Designing a nanobody against ribosomal protein bS16c

The target is small ribosomal subunit protein bS16c: MVKLRLKRCGRKQRAVYRIVAIDVRSRREGRDLQKVGFYDPIKSQTYLNVPAILDFLEKGAQPTETVYDILKRAEVFKEFRLNQTKFN

The starting binder is a nanobody, numbered sequentially along its chain: QVQLVESGGGLVQAGGSLRLSCAASGSSLTLLNGGWYRQAPGKQREVVATSYLYGPTDYADSVKGRFTISRDNDKNTVDLQMNNLKPEDTADYYCRAVLRDSRGNYYIYWGQGTQVTVSS

Structures and binding changes alike come from a computational model judging predicted interfaces, and none has been measured.

The binder lays its CDR3 loop along a target strand, with backbone hydrogen bonds from binder Tyr106 and Ile108 to target Leu48 and Thr46. Binder Tyr107, Tyr109 and framework Trp110 rest on target Tyr47, Gln45 and Ser44 respectively. Near an adjoining target helix, binder Asn33 and Tyr52 hydrogen-bond to target Glu75, and binder Arg96 to the backbone of target Arg73. Each round edits the best design so far, called the reference.

Round 1. How do Gly104→Ser and Tyr107→Asp, both in CDR3, alter the way the binder recognises the target? Predicted recognition worsens, and the reference stays. Binder Gly104 lies at the fringe of target Leu48, Val50 and Pro51, while binder Tyr107 rests on target Tyr47. The variant has no reliable placement. Trading a ring for a small charged group plausibly sacrifices packing, though either edit could be responsible.

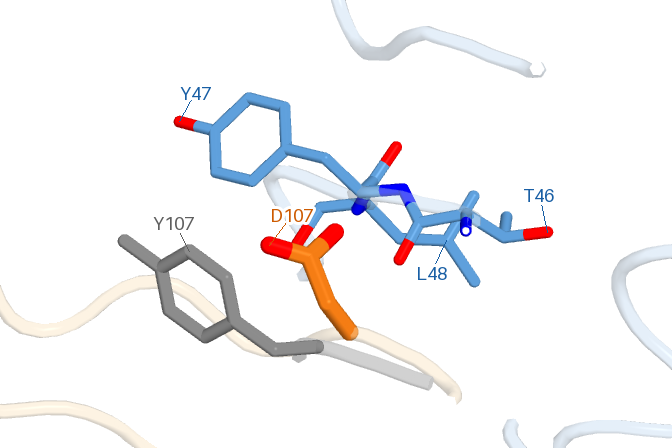
Tyr107→Asp, with the variant laid onto the earlier design's pose near target Thr46, Tyr47 and Leu48, shows the old side chain in gray, the new in orange and the target in blue. Only one of the repeated predictions is pictured each time, with dashes for its possible hydrogen bonds; a bond that most other predictions lack is treated as absent in the text.

Round 2. What consequence does Tyr107→Trp alone have for binding? Predicted binding becomes stronger, and this becomes the reference. Tryptophan keeps the contact with target Tyr47 and extends to Phe38 and Gln45, while binder Asn105 gains packing against target Asn49. The larger ring system probably covers this partly aromatic surface more fully.

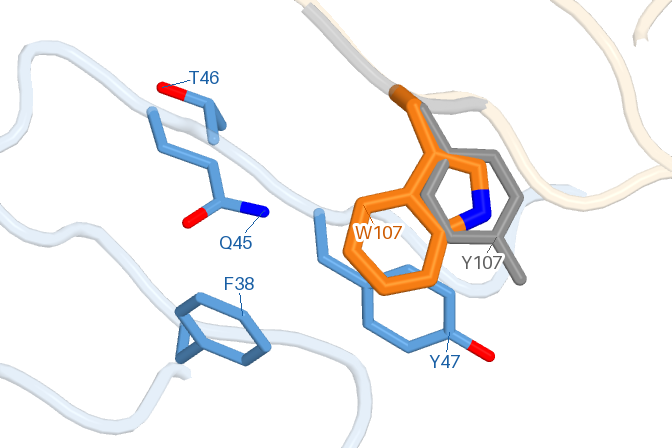
Tyr107→Trp is shown with target Phe38, Gln45, Thr46 and Tyr47.

Round 3. Do Val98→Glu and Trp107→Tyr in CDR3 reduce the binder's affinity? Yes, predicted affinity falls sharply, so neither is kept. No dependable pose emerges. Tyrosine undoes the previous gain, and glutamate replaces a valine that grazes target Ala74. A negative charge beside that nonpolar residue, with target Glu75 next door, may add to the loss.

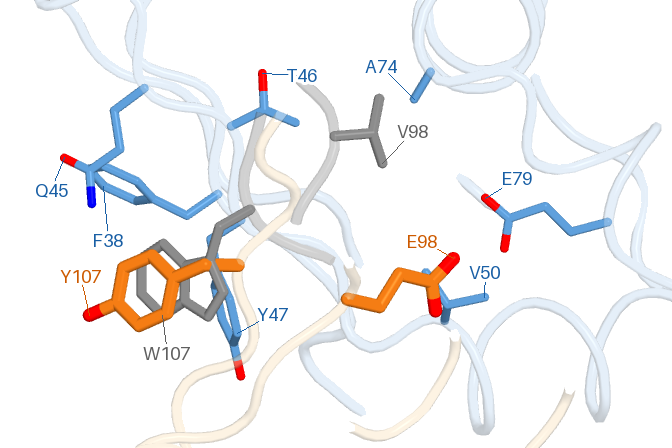
Trp107→Tyr and Val98→Glu are shown with target Phe38, Gln45, Thr46, Tyr47, Val50, Ala74 and Glu79.

Round 4. Are Asp101→Thr and Tyr109→Met, also in CDR3, likely to strengthen binding? Yes, the model predicts so, and both enter the reference. Binder Asp101 has no lasting contact, whereas threonine just brushes target Tyr47. Methionine packs against target Gln45 as tyrosine does, but gives up the hydrogen bond to it. These contacts do not readily explain the gain or say which edit supplies it.

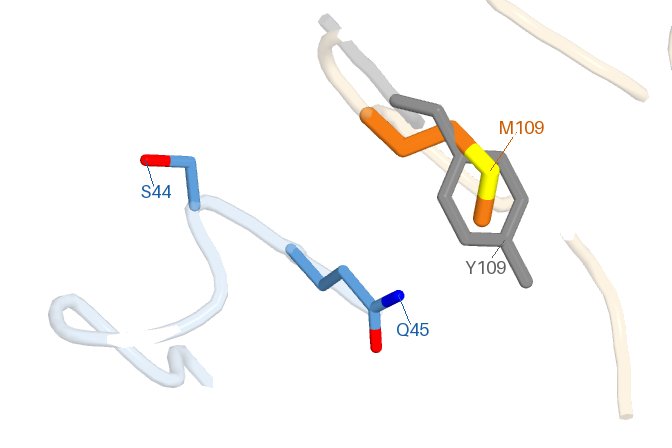
Tyr109→Met is shown with target Ser44 and Gln45.

Round 5. How does Val98→Ile alter recognition? Predicted recognition improves, and isoleucine is carried forward. Where valine only grazes target Ala74, isoleucine packs against it, and binder Tyr106 gains packing against target Glu79. The extra carbon seems to fill a small gap while keeping the site nonpolar.

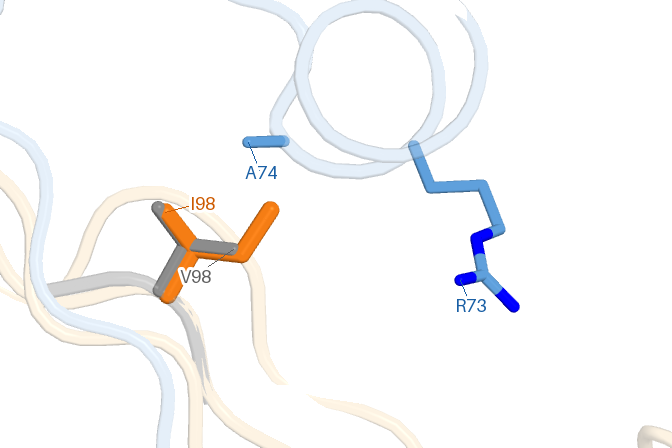
Val98→Ile is shown with target Arg73 and Ala74.

Round 6. What do Tyr52→Arg and Asp58→Glu in CDR2 mean for binding? Modelled binding becomes stronger, and both join the reference. Binder Tyr52 packs against target Glu75, whereas arginine forms a salt bridge with it, at the price of approaching the positive target Lys78. Binder Tyr106 loses its packing on target Glu79. Position 58 makes no stable contact before or after, so the salt bridge is the likelier cause, though it is not tested alone.

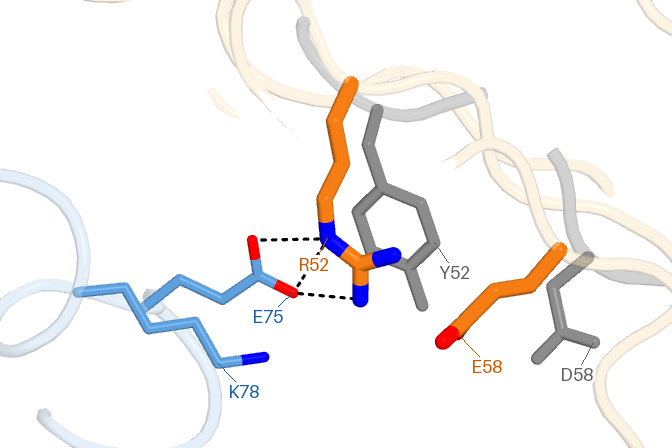
Tyr52→Arg and Asp58→Glu are shown with target Glu75 and Lys78.

Round 7. Does Tyr106→Phe in CDR3 reduce affinity? No, predicted affinity stays about the same, and the reference keeps tyrosine. Phenylalanine preserves the backbone bond to target Leu48 and the packing on Val50 and Val76. It loses the hydrogen bond to target Glu79 and the contact with Phe80, but packs against Ala74 and Glu79. The ring appears to matter more than its hydroxyl.

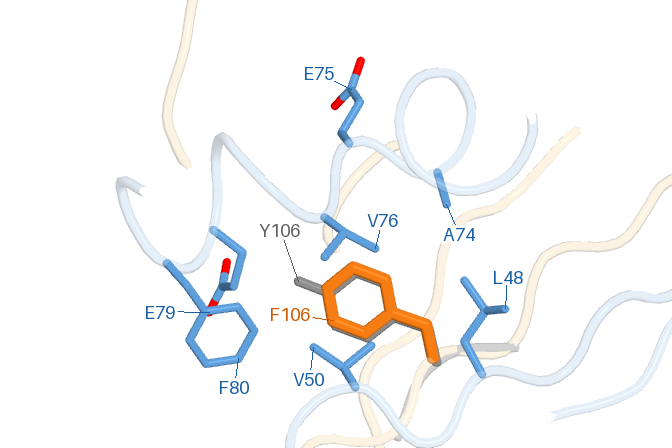
Tyr106→Phe is shown with target Leu48, Val50, Ala74, Glu75, Val76, Glu79 and Phe80.

Round 8. Are the reversions Arg52→Tyr and Met109→Tyr likely to strengthen binding? No, they are predicted to weaken it greatly, and are dropped. The salt bridge to target Glu75 gives way to simple packing, while position 109 still rests on target Gln45. Binder Ile98 also loses contact with target Glu75, and binder Trp107 with target Gln45. The missing charge pair probably matters, but the two edits cannot be separated.

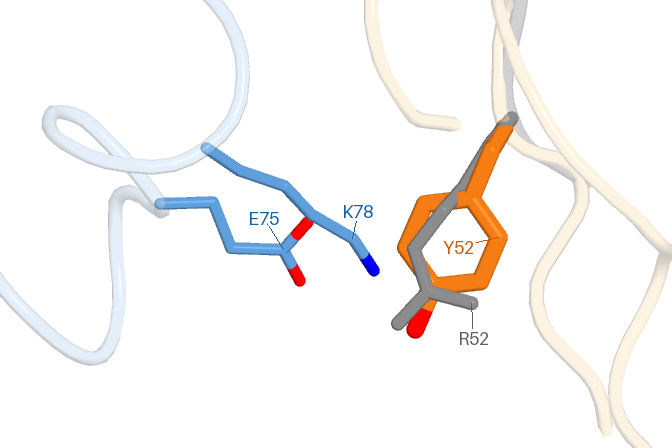
Arg52→Tyr is shown with target Glu75 and Lys78.

Round 9. How does Arg103→Val in CDR3 alter recognition? Predicted recognition is essentially unchanged, so the reference stands. Either side chain only skims target Pro51, although binder Asn105 picks up packing on target Leu48. Such different residues faring alike suggests that this position contributes little.

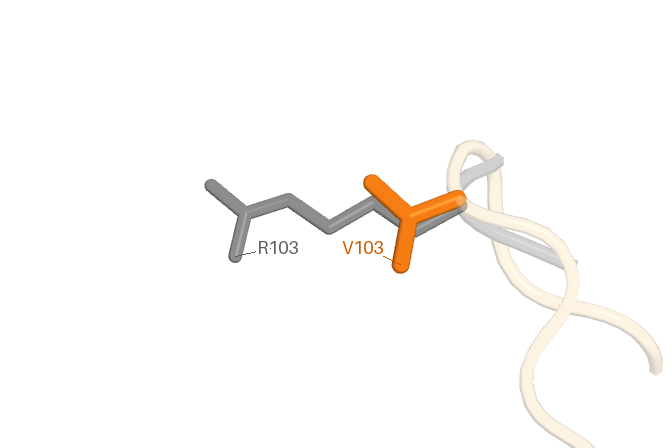
Arg103→Val is shown with no target residue close enough to be drawn.

Round 10. What consequence do Arg52→Tyr and Trp107→Tyr have for binding? Predicted binding becomes much weaker, and the reference is retained. The edits remove the arginine that pairs with target Glu75 and the tryptophan that spans target Phe38, Gln45 and Tyr47. The model cannot place the variant with confidence. Because the starting design carries both tyrosines, the lost contacts do not fully explain so complete a change.

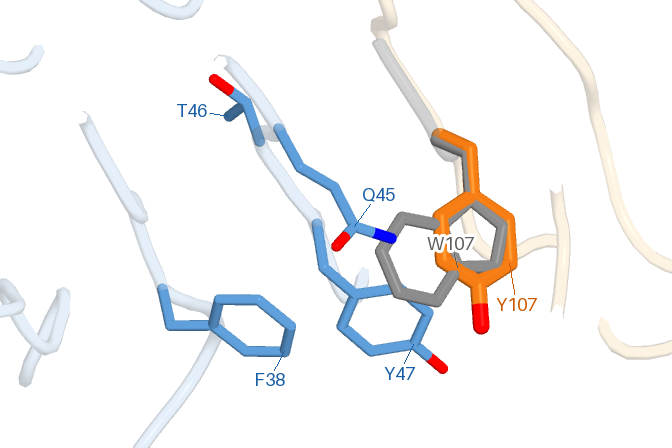
Trp107→Tyr is shown with target Phe38, Gln45, Thr46 and Tyr47.

Round 11. Do Leu32→Thr in CDR1 and Thr101→Gln in CDR3 reduce affinity? Yes, computed affinity drops steeply, and neither is adopted. Leucine packs against target Glu79, which the shorter threonine hardly reaches, and glutamine loses the faint contact with target Tyr47. Binder Ile98, Asn105 and Tyr106 also lose packing on target Glu75, Asn49 and Val76 respectively. One or both edits may loosen the way the loops sit.

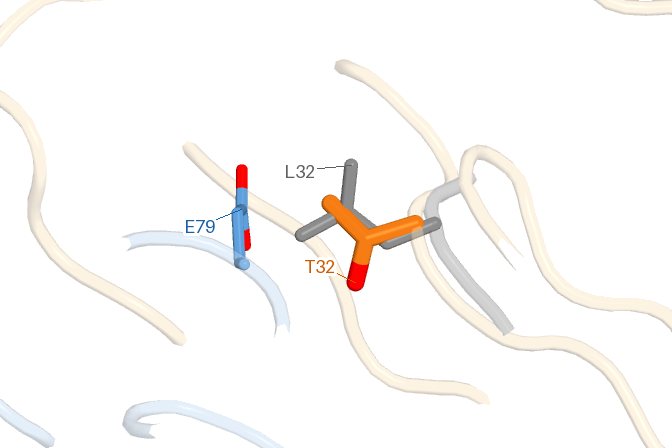
Leu32→Thr is shown with target Glu79.

Round 12. Are Gly104→Pro and Ile108→Leu in CDR3 likely to strengthen binding? No, binding is expected to be far weaker, and the reference stays. Binder Gly104 lies lightly against target Val50 and Pro51, and binder Ile108 packs on target Thr46, Leu48 and Ala74. The variant finds no trustworthy pose. Proline restricts the backbone far more than glycine and could distort the loop, but leucine may share the blame.

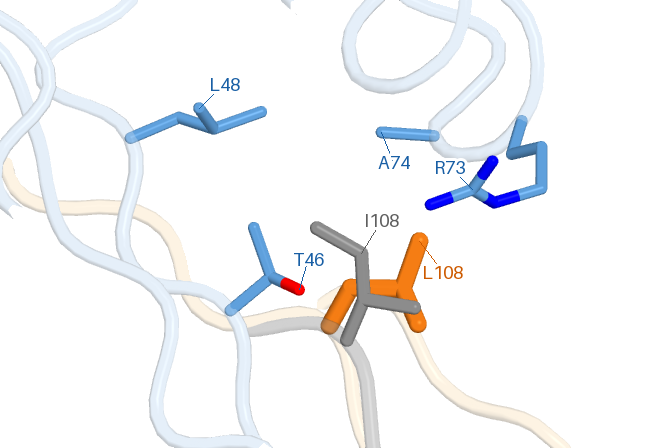
Ile108→Leu is shown with target Thr46, Leu48, Arg73 and Ala74.

Round 13. How do Ile98→Tyr and Asn105→Tyr in CDR3 alter recognition? Predicted recognition worsens greatly, so both are discarded. In the reference, binder Ile98 fits against target Ala74 and Glu75, and binder Asn105 hydrogen-bonds to target Tyr47 while packing on it and Asn49. With the tyrosines, the placement becomes uncertain. A bulky ring may crowd either site.

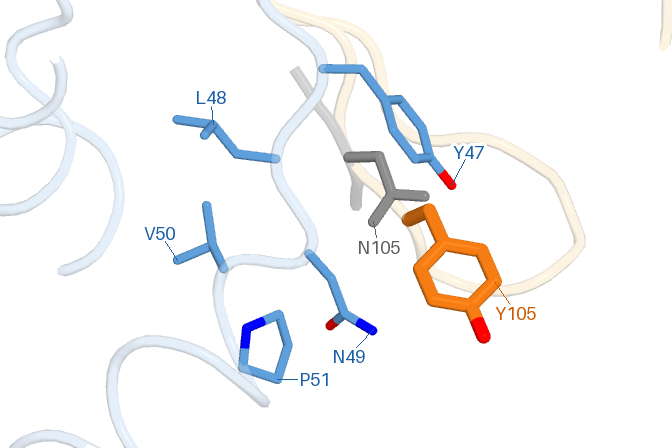
Asn105→Tyr is shown with target Tyr47, Leu48, Asn49, Val50 and Pro51.

Round 14. What do Tyr106→Phe and Ile108→Leu together mean for binding? Very little, by prediction, and the reference is unchanged. Both backbone bonds to the target strand survive. Phenylalanine again trades the hydrogen bond to target Glu79 for packing. Leucine keeps target Ala74 but shifts from Thr46 and Leu48 toward Arg73, and binder Asn105 gains contact with target Leu48. Leucine's being tolerated here points to proline as the main problem in round 12.

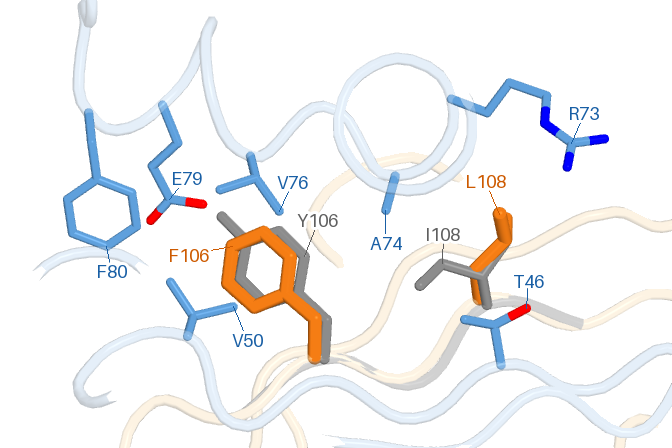
Tyr106→Phe and Ile108→Leu are shown with target Thr46, Val50, Arg73, Ala74, Val76, Glu79 and Phe80.

Round 15. Does Gly104→His reduce affinity? Yes, predicted affinity falls a long way, and glycine stays. Glycine makes only slight contact with target Val50 and Pro51, yet this single edit leaves no convincing pose. The loop probably needs either glycine's backbone freedom or its lack of a side chain, which would also fit the serine and proline variants.

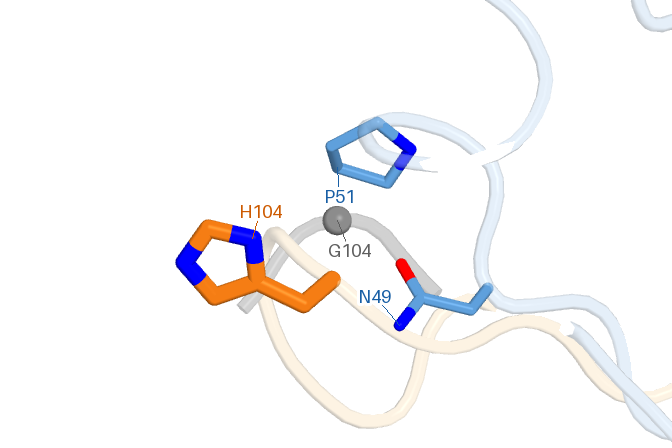
Gly104→His, with the variant laid onto the earlier design's pose, is shown with target Asn49 and Pro51.

Round 16. Are Arg100→Asp and Ile108→Leu in CDR3 likely to strengthen binding? No, the model predicts much weaker binding, and neither is kept. Binder Arg100 forms a salt bridge with target Glu79, whereas aspartate makes no lasting contact. Binder Tyr106 loses its hydrogen bond to that glutamate too. Leucine holds on to target Thr46 but lets go of Leu48 and Ala74. Given round 14, the charge reversal is the likelier cause.

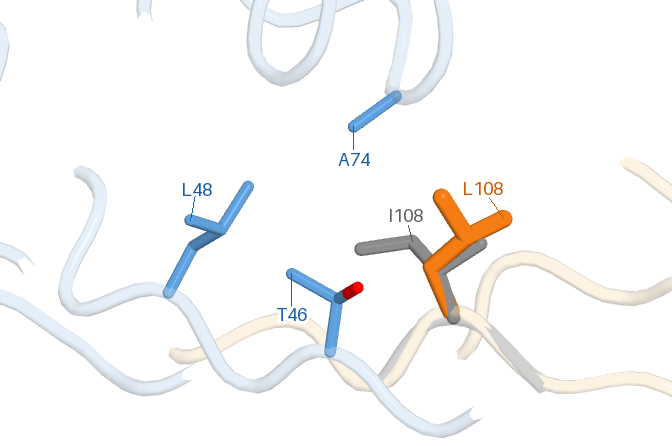
Ile108→Leu is shown with target Thr46, Leu48 and Ala74.

The best design is the reference from round 6, carrying Tyr52→Arg, Asp58→Glu, Val98→Ile, Asp101→Thr, Tyr107→Trp and Tyr109→Met. It is predicted to bind far better than the start, with a confidently modelled interface.

Its sequence is: QVQLVESGGGLVQAGGSLRLSCAASGSSLTLLNGGWYRQAPGKQREVVATSRLYGPTEYADSVKGRFTISRDNDKNTVDLQMNNLKPEDTADYYCRAILRTSRGNYWIMWGQGTQVTVSS

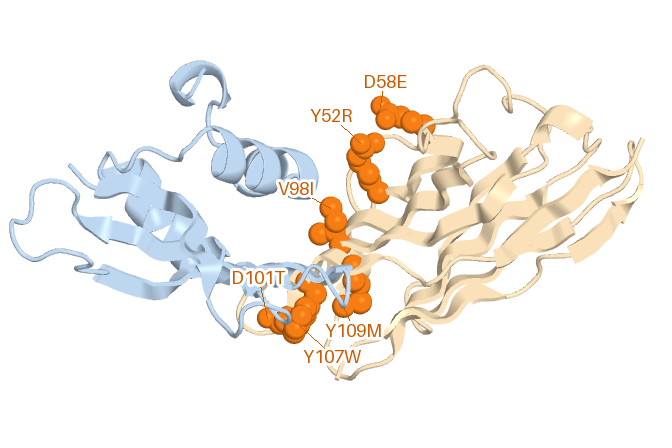
The whole final complex shows the target in pale blue, the binder in pale orange and the side chains that differ from the start as orange spheres.

The predictions favor a binder whose CDR3 pairs with the target strand at Thr46 and Leu48. Along that stretch, they favor an aromatic ring at binder position 106 against target Val50 and Val76, tryptophan at 107 across target Phe38, Gln45 and Tyr47, and a branched nonpolar residue at 108. Isoleucine at binder position 98 suits target Ala74, and arginines at binder positions 52 and 100 suit target Glu75 and Glu79. Binder Leu32, Thr101, Asn105 and Met109 are worth keeping, although their evidence comes only from paired edits, while position 103 appears tolerant. The predictions argue most directly against replacing binder Gly104. They also caution, through paired edits, against acidic residues at binder positions 98, 100 and 107, and bulky rings at 98 and 105.